A minibinder for an archaeal Roadblock/LAMTOR2 protein

The target is a Roadblock/LAMTOR2 domain-containing protein from Archaea.

Target sequence: MISQKQFEETLKSLESHPGVRGVIITSNDGLPISSTQNLSMEMRENVSALVASLVGRAKAVVTELNEGELNFFTLDTSNGEILVAPENDYVLIVLREKS

Starting binder sequence: SDKEQRKLLKFSIAILRRAAKVLAYFAERPKEEKDKNTLKGIVRRIMNQLEDMLATAQKLYAAGSDPEELQEIRENIKALYARLVEIYEVASQ

Predicted complex (target, then binder):
């Protein structure tokens, strides 16, 4: 029997990786579906909306350049990394601290 | 209901595909040697989740619940499990 707790366990598993500060699942529209509890509501909403917008632009670039489908990308920042794994309906976002 | 279970299985598969991409990224770029063992533990826990999902899909299939959809779900779970085995092997190097 499958429950909604299963995907919460997935997020918690990802959060247990060293340096991970948070994990968010969001829709392509930028509406957060789930996140690890260590993220404030404001943070989860802002990250979801901003990253969903960026994913839309990245998909357009990939399509216009005939490069296939957008698979995965990262933002490497002075504070760490933002890992973005999009697919048709959902985006998984992982916030990772700088080493 | 059986329909709700099929929907949860499909949603879980979609999320775990995304998680596998992140785990592959981590496996290819360990920051410290000890991170490999933590990563393998995470991968093993997700493989256990897939085993539970497969058992649920097999029960629904045996009950005659939308057999074409459930066959696709079972194939997707098995493919994702195989991908996680690959990630585990990378983390073991």
């Amino acid at each position: 029997m499958i429950s909604q707790k299963q995907f919460e366990e997935t997020l918690k598993s990802l959060e247990s990786h060293p340096g991970v500060r948070g994990v968010i699942i969001t829709s392509n529209d930028g509406l957060p579906i789930s996140s690890t509890q260590n993220l404030s509501m404001e943070m989860r909403e802002n990250v979801s909306a901003l990253v969903a917008s960026l994913v839309g632009r990245a998909k357009a670039v990939v399509t216009e350049l005939n490069e296939g489908e957008l698979n995965f990308f990262t933002l490497d920042t002075s504070n760490g990394e933002i890992l973005v794994a999009p697919e048709n309906d959902y985006v998984l976002i992982v916030l990772r601290e700088k080493s | 209901s059986d329909k709700e279970q099929r929907k949860l299985l499909k949603f879980s598969i979609a999320i775990l595909r995304r998680a596998a991409k992140v785990l592959a990224y981590f496996a290819e770029r360990p920051k410290e040697e000890k991170d490999k063992n933590t990563l393998k533990g995470i991968v093993r826990r997700i493989m256990n989740q897939l085993e539970d999902m497969l058992a649920t899909a097999q029960k629904l299939y045996a009950a005659g619940s939308d057999p074409e959809e459930l066959q696709e779900i079972r194939e997707n779970i098995k493919a994702l499990y195989a991908r996680l085995v690959e990630i585990y092997e990378v983390a073991s190097q």

All structures and effects on binding are computed, not measured, and reflect how a structure prediction model judges the interface.

Swapping in A14->V + F26->W + Q58->E is predicted to strengthen binding. On the binder's first helix, W26 keeps the phenylalanine's contacts with target H17, V20, L83 and R96 and also reaches V94, while position 14 shifts from target Y90 to E87. Position 58, on the second helix, has no lasting contact in either form. The larger ring may fill a mostly nonpolar patch better, though no change is tested alone. This variant becomes the reference, the design on which further changes are made and judged.

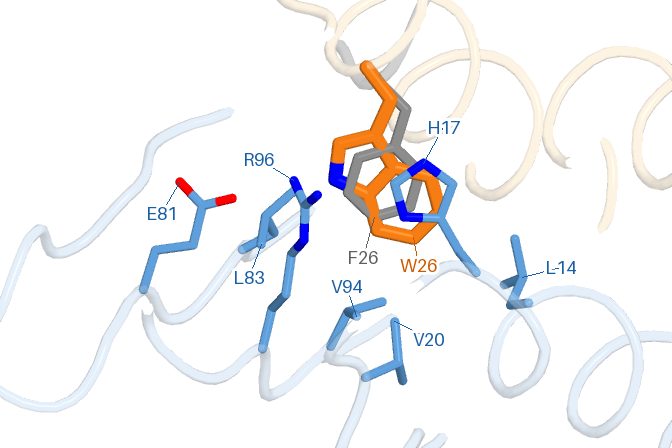
F26->W near target H17, V20, L83 and V94, with the old side chain gray, the new one orange and target residues blue. Each close-up shows one of several predicted models, with close polar atoms joined by dashes; the description keeps to bonds found in a majority of the models.

Next comes S12->M + R17->Y, and predicted affinity worsens. On the first helix, M12 rests against target Q6 and F7, where serine made little contact. Y17, however, gives up the arginine's packing and salt bridge with target E87. That loss may outweigh the methionine's gain, and the reference stands.

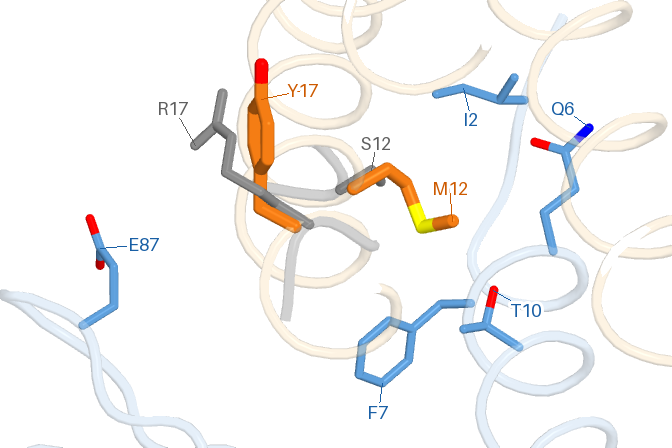
S12->M + R17->Y beside target Q6, F7 and E87.

The Y25->N + I42->Y variant is predicted to bind far worse. In the reference, Y25 on the first helix lies against target F72, T74 and L83, and I42 on the second meets target S13 and H17. The variant cannot be placed reliably, so its contacts are unknown. Lost nonpolar surface at 25 and crowding at 42 are both plausible causes.

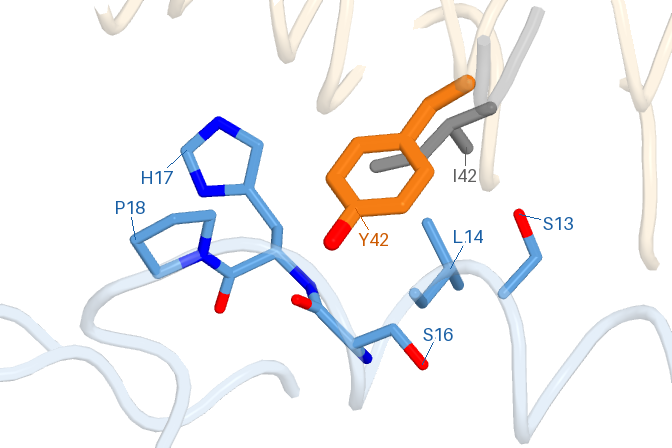
I42->Y with target S13, L14 and H17.

Introducing L8->Y + Y25->Q is expected to leave a far weaker binder. L8, early in the first helix, ordinarily touches target I2 and F7. Again no trustworthy arrangement emerges. This variant and the previous one both replace the ring of binder Y25 with a polar amide, which suggests a need for hydrophobic packing there without proving it.

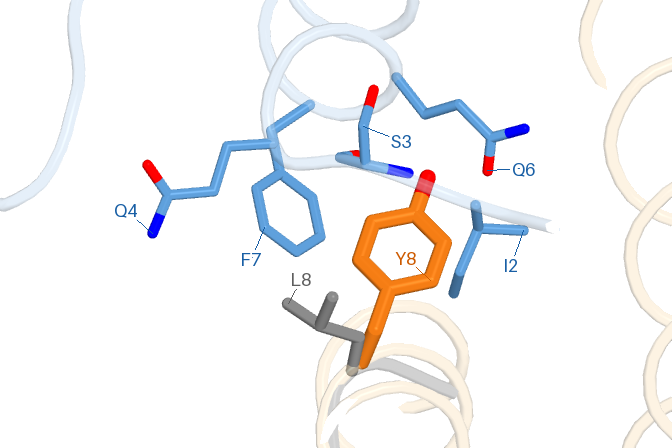
L8->Y, laid onto the reference pose, near target I2, Q4 and F7.

With A19->G + Y25->V, computed affinity falls. V25 retains target F72 but no longer reaches T74 or L83, and G19 only grazes target L14, against which alanine packed. Both changes remove nonpolar surface, and glycine may also loosen the first helix.

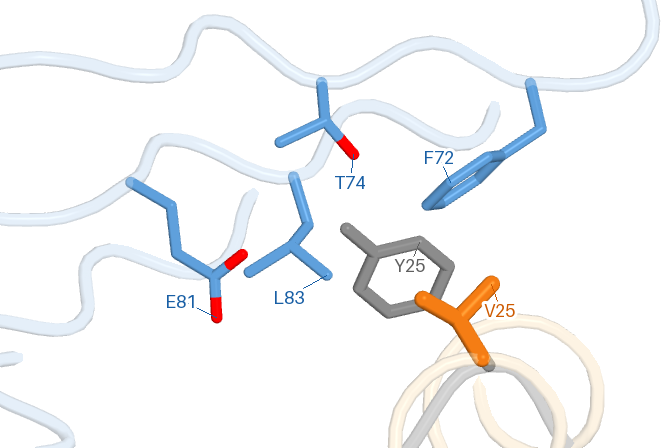
Y25->V among target F72, T74, E81 and L83.

The F11->W + L39->Y + M53->W variant binds far worse in the prediction. W11, on the first helix, adds target I25 and I33 to its partners F7 and Y90. On the second helix, W53 gains packing against target I2, Q6 and F7, while Y39 nearly loses target H17. The added contacts do not explain the decline, though three enlarged side chains may disturb how the helices sit.

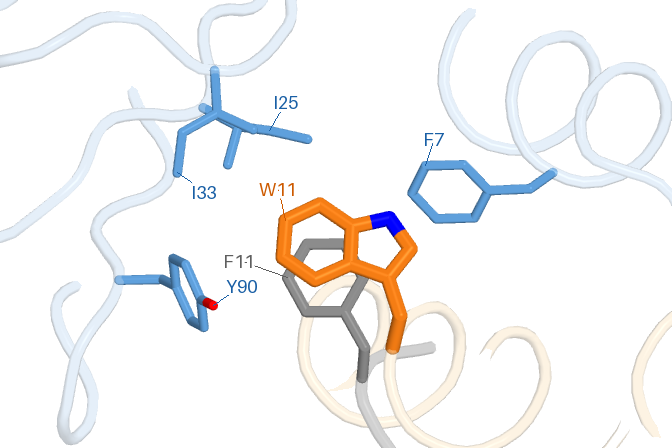
F11->W with target F7, I25, I33 and Y90.

Swapping in R18->A + E32->D gives a stronger predicted binder. R18, midway along the first helix, had a salt bridge to target E87 and hydrogen bonds to target N71 and P86, whereas alanine keeps only the contact with target L92. Binder K21 now engages those three partners, so removing the arginine may let a neighbor serve them more comfortably. Loop position 32 makes no steady contact before or after, but its contribution cannot be excluded. This variant becomes the reference.

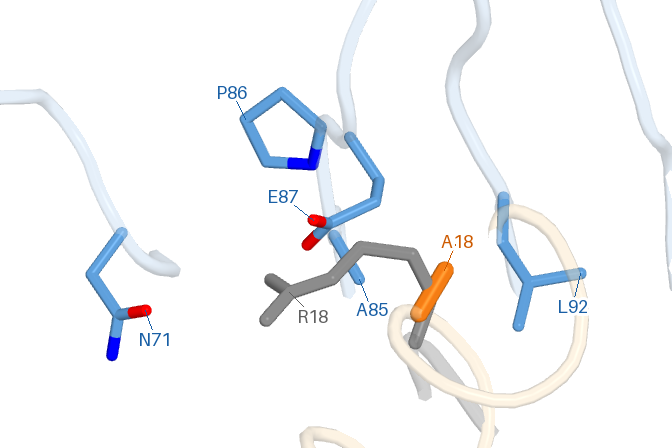
R18->A beside target N71, P86, E87 and L92.

The next changes are V14->P + W26->R, and predicted affinity drops sharply. P14 still touches target E87 and N88 and adds Y90, but proline tends to distort helices. R26 hydrogen bonds to target H17, yet abandons V20, L83 and V94 and brings a positive charge near target R96. Either change could account for the loss.

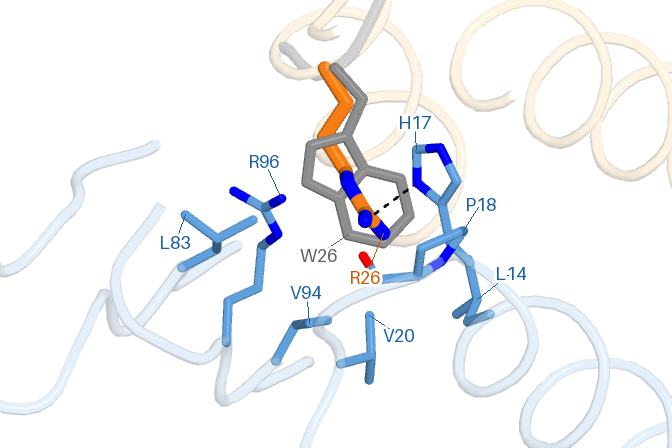
W26->R among target H17, V20, L83, V94 and R96.

The Y25->L + Q49->T variant is predicted to bind about as well as the reference, which is retained. L25 keeps target F72 while losing T74, L83 and a hydrogen bond to E81. On the second helix, T49 preserves the hydrogen bond to target T10. Leucine apparently offers enough nonpolar bulk at 25, making the tyrosine hydroxyl dispensable here.

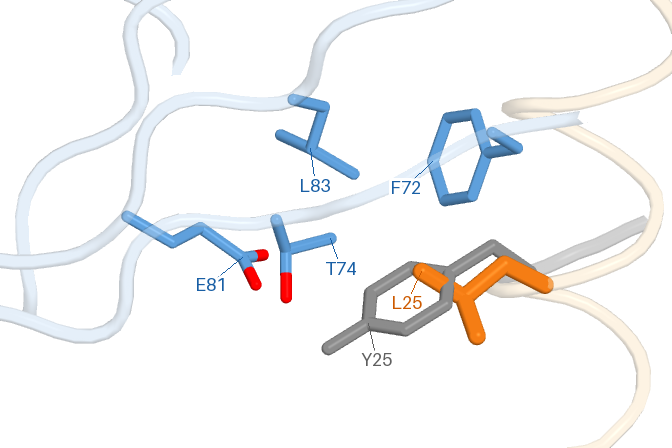
Y25->L with target F72, T74, E81 and L83.

Introducing F11->Y + I15->M is expected to leave an equally good binder, and neither change is kept. Y11 meets target F7 and Y90 just as phenylalanine does. One turn along, M15 extends beyond target I25 to F7, Y90 and L92. The wider contact brings no evident benefit, perhaps because flexible methionine is costly to hold still.

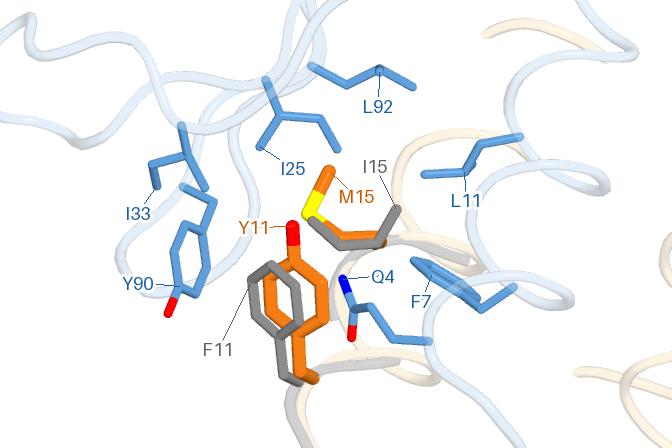
F11->Y + I15->M near target F7, I25, Y90 and L92.

With Q5->L + F11->V + L23->K, all on the first helix, modelled affinity is far lower. L5 cannot make the glutamine's hydrogen bond to the backbone of target I2, and V11 keeps target Y90 but loses F7. K23 puts a charge where leucine packed against target L14 and scarcely touches it. Thinner hydrophobic packing is a likely cause, but the blame cannot be divided.

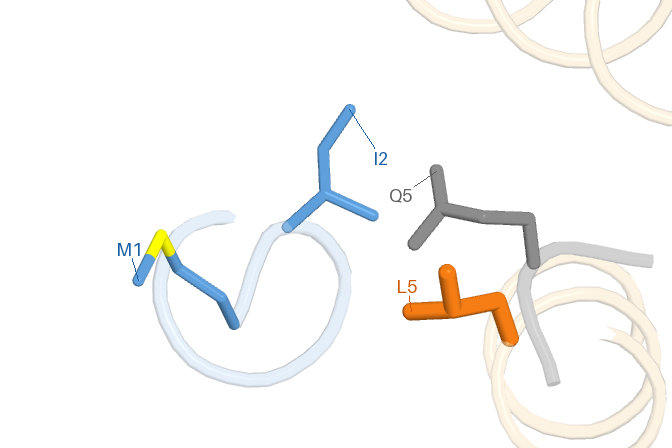
Q5->L beside target M1 and I2.

The Q5->Y + R45->T variant is computed to bind about as well, and the reference stays. Y5 remains against target M1 without the hydrogen bond to I2. On the second helix, T45 loses the arginine's hydrogen bonds to target S13 and S16. These polar links seem to add little, possibly because water can replace them.

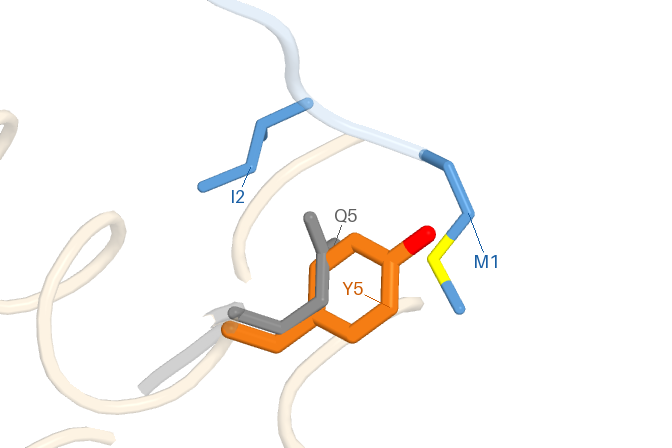
Q5->Y beside target M1 and I2.

Swapping in F11->I + K21->Y + K34->I leaves predicted binding about level, and the changes are not adopted. I11 holds both target F7 and Y90, so a ring appears unnecessary there. Y21 loses the salt bridge to target E87 but still hydrogen bonds to N71 and adds F72. On the second helix, I34 gains a contact with target H17. Gains and losses may cancel.

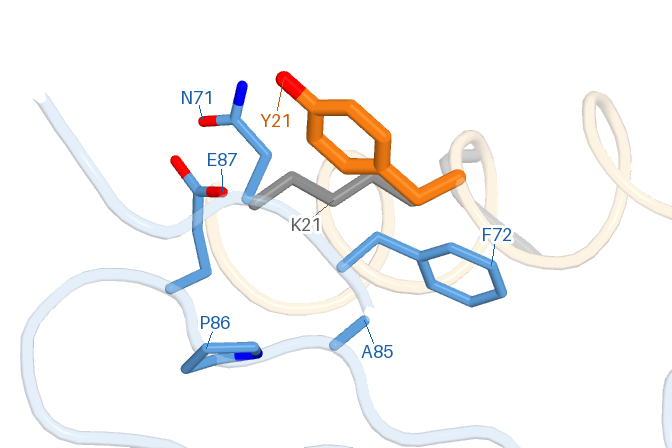
K21->Y with target N71, F72 and E87.

Next comes V22->M + W26->V, and computed affinity declines. M22 spreads from target V94 onto nearby strand residues, including L83, A85 and L92. V26 keeps only target H17, losing V20, L83 and V94. Extra packing one turn away apparently cannot replace the tryptophan, although methionine may carry its own cost.

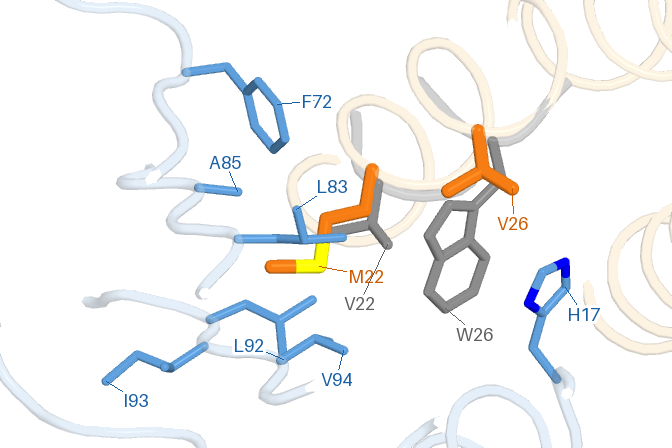
V22->M + W26->V among target H17, L83, L92 and V94.

The K34->Q + D35->M variant is predicted to bind about as well and is not carried forward. Early in the second helix, position 34 still has no steady partner, while M35 trades a salt bridge with target R96 for packing against H17 and P18. Either kind of contact seems acceptable here.

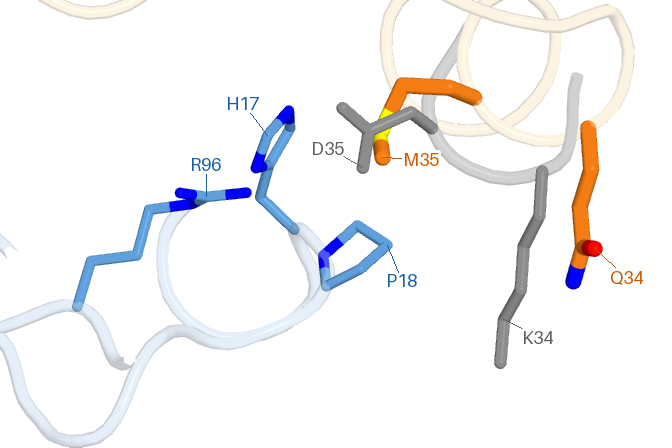
K34->Q + D35->M near target H17, P18 and R96.

Introducing L8->A + L39->Y + Q49->R is expected to weaken binding. A8 no longer reaches target I2 or F7, and nearby binder Q5 also loses its hold. R49 lies against target Q6 without the glutamine's hydrogen bonds to Q6 and T10, while Y39 keeps target H17. A looser grip on the target's N-terminal region is a reasonable reading.

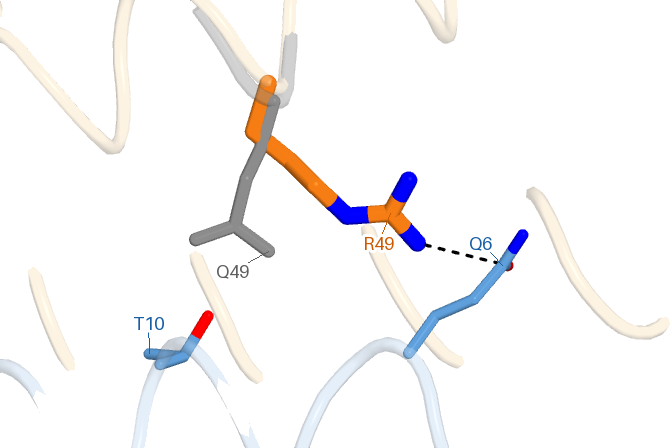
Q49->R with target Q6 and T10.

With A18->Y + T38->S + M53->L, predicted affinity worsens. Y18 hydrogen bonds to the backbone of target E87 and Y90, but binder V14 loses target E87 and N88. On the second helix, S38 adds a hydrogen bond to target H17, and position 53 shifts from target Q6 to I2. Bulk at 18 may hinder its neighbors, as arginine perhaps did, though the other changes could contribute.

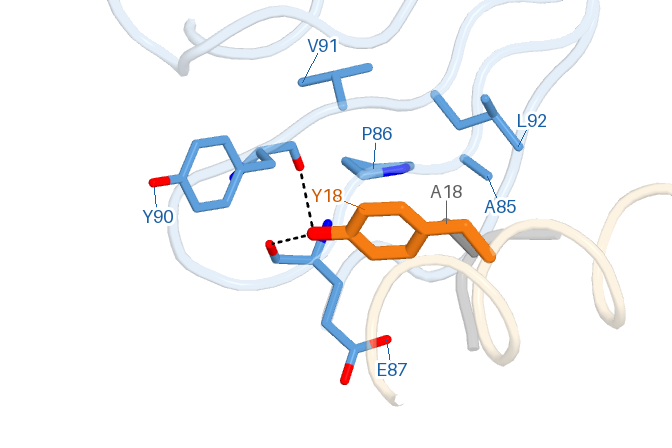
A18->Y beside target E87, Y90 and L92.

The S12->V + L39->T + Q49->T variant binds about as well in the prediction, so the reference stands. V12 settles against target F7, which serine only brushed. T39 replaces packing against target H17 with a hydrogen bond, and T49 again bonds to target T10. Small hydroxyl side chains seem adequate opposite these two polar residues.

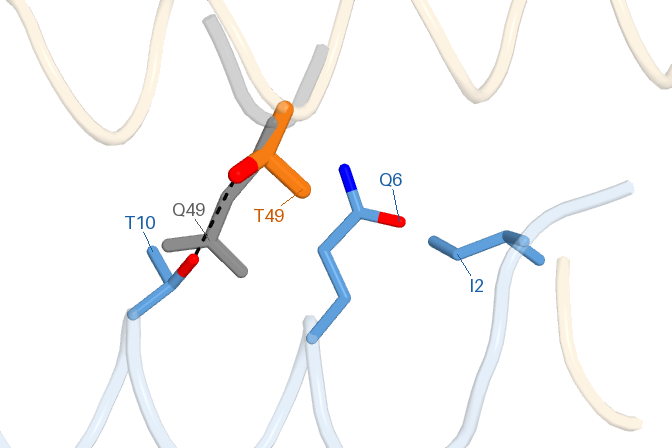
Q49->T near target I2, Q6 and T10.

Swapping in V14->I + D35->S + Q49->S is predicted to leave an equally good binder, and the changes are not kept. I14 adds target Y90 to E87 and N88. S35 exchanges the salt bridge with target R96 for contact with P18, and S49 hardly reaches target T10. Neither that bridge nor the hydrogen bonds from 49 appear essential, although new packing may compensate.

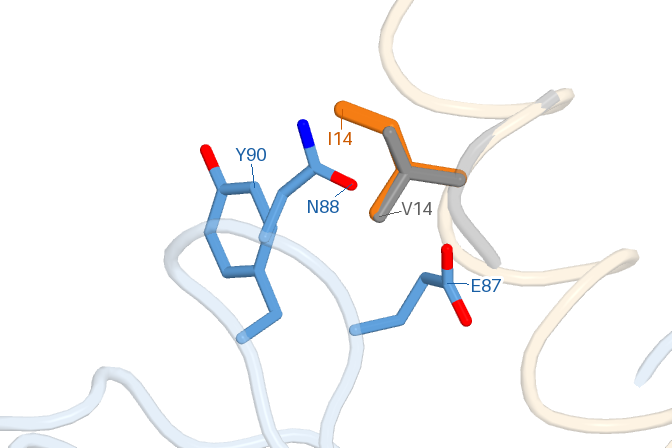
V14->I with target E87, N88 and Y90.

The best design overall is the last reference, carrying A14->V + R18->A + F26->W + E32->D + Q58->E. It is predicted to bind far better than the start, and its interface is modelled with confidence.

Final binder sequence: SDKEQRKLLKFSIVILRAAAKVLAYWAERPKDEKDKNTLKGIVRRIMNQLEDMLATAEKLYAAGSDPEELQEIRENIKALYARLVEIYEVASQ

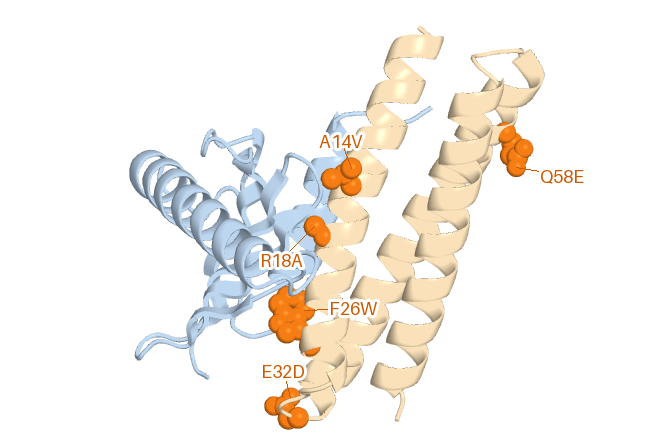
The final complex, with the target pale blue, the binder pale orange and side chains that differ from the start as orange spheres.

The predictions favor a binder whose first helix carries the interface on a hydrophobic face. They favor tryptophan at 26, against target H17, V20, L83 and V94, and tyrosine or leucine at 25, against target F72. Binder position 11 does best spanning target F7 and Y90, as phenylalanine, tyrosine and isoleucine all do. Leucines at 8 and 23 cover target I2 and L14, respectively. Valine or isoleucine suits 14, and alanine at 18 appears to leave binder K21 room to reach target N71 and E87.

The polar contacts from binder positions 5, 35, 45 and 49 look more forgiving. The predictions disfavor variants with amides or valine at 25, arginine or valine at 26, bulky residues at 18, shortened side chains at 8 or 11, lysine at 23, or proline or glycine within the first helix. Variants with tyrosine at 17, added aromatic bulk at 39, 42 or 53, or arginine at 49 also fare poorly. Because every variant combines changes, each preference remains an inference, but together they favor preserving well-fitted hydrophobic packing over simply adding contacts.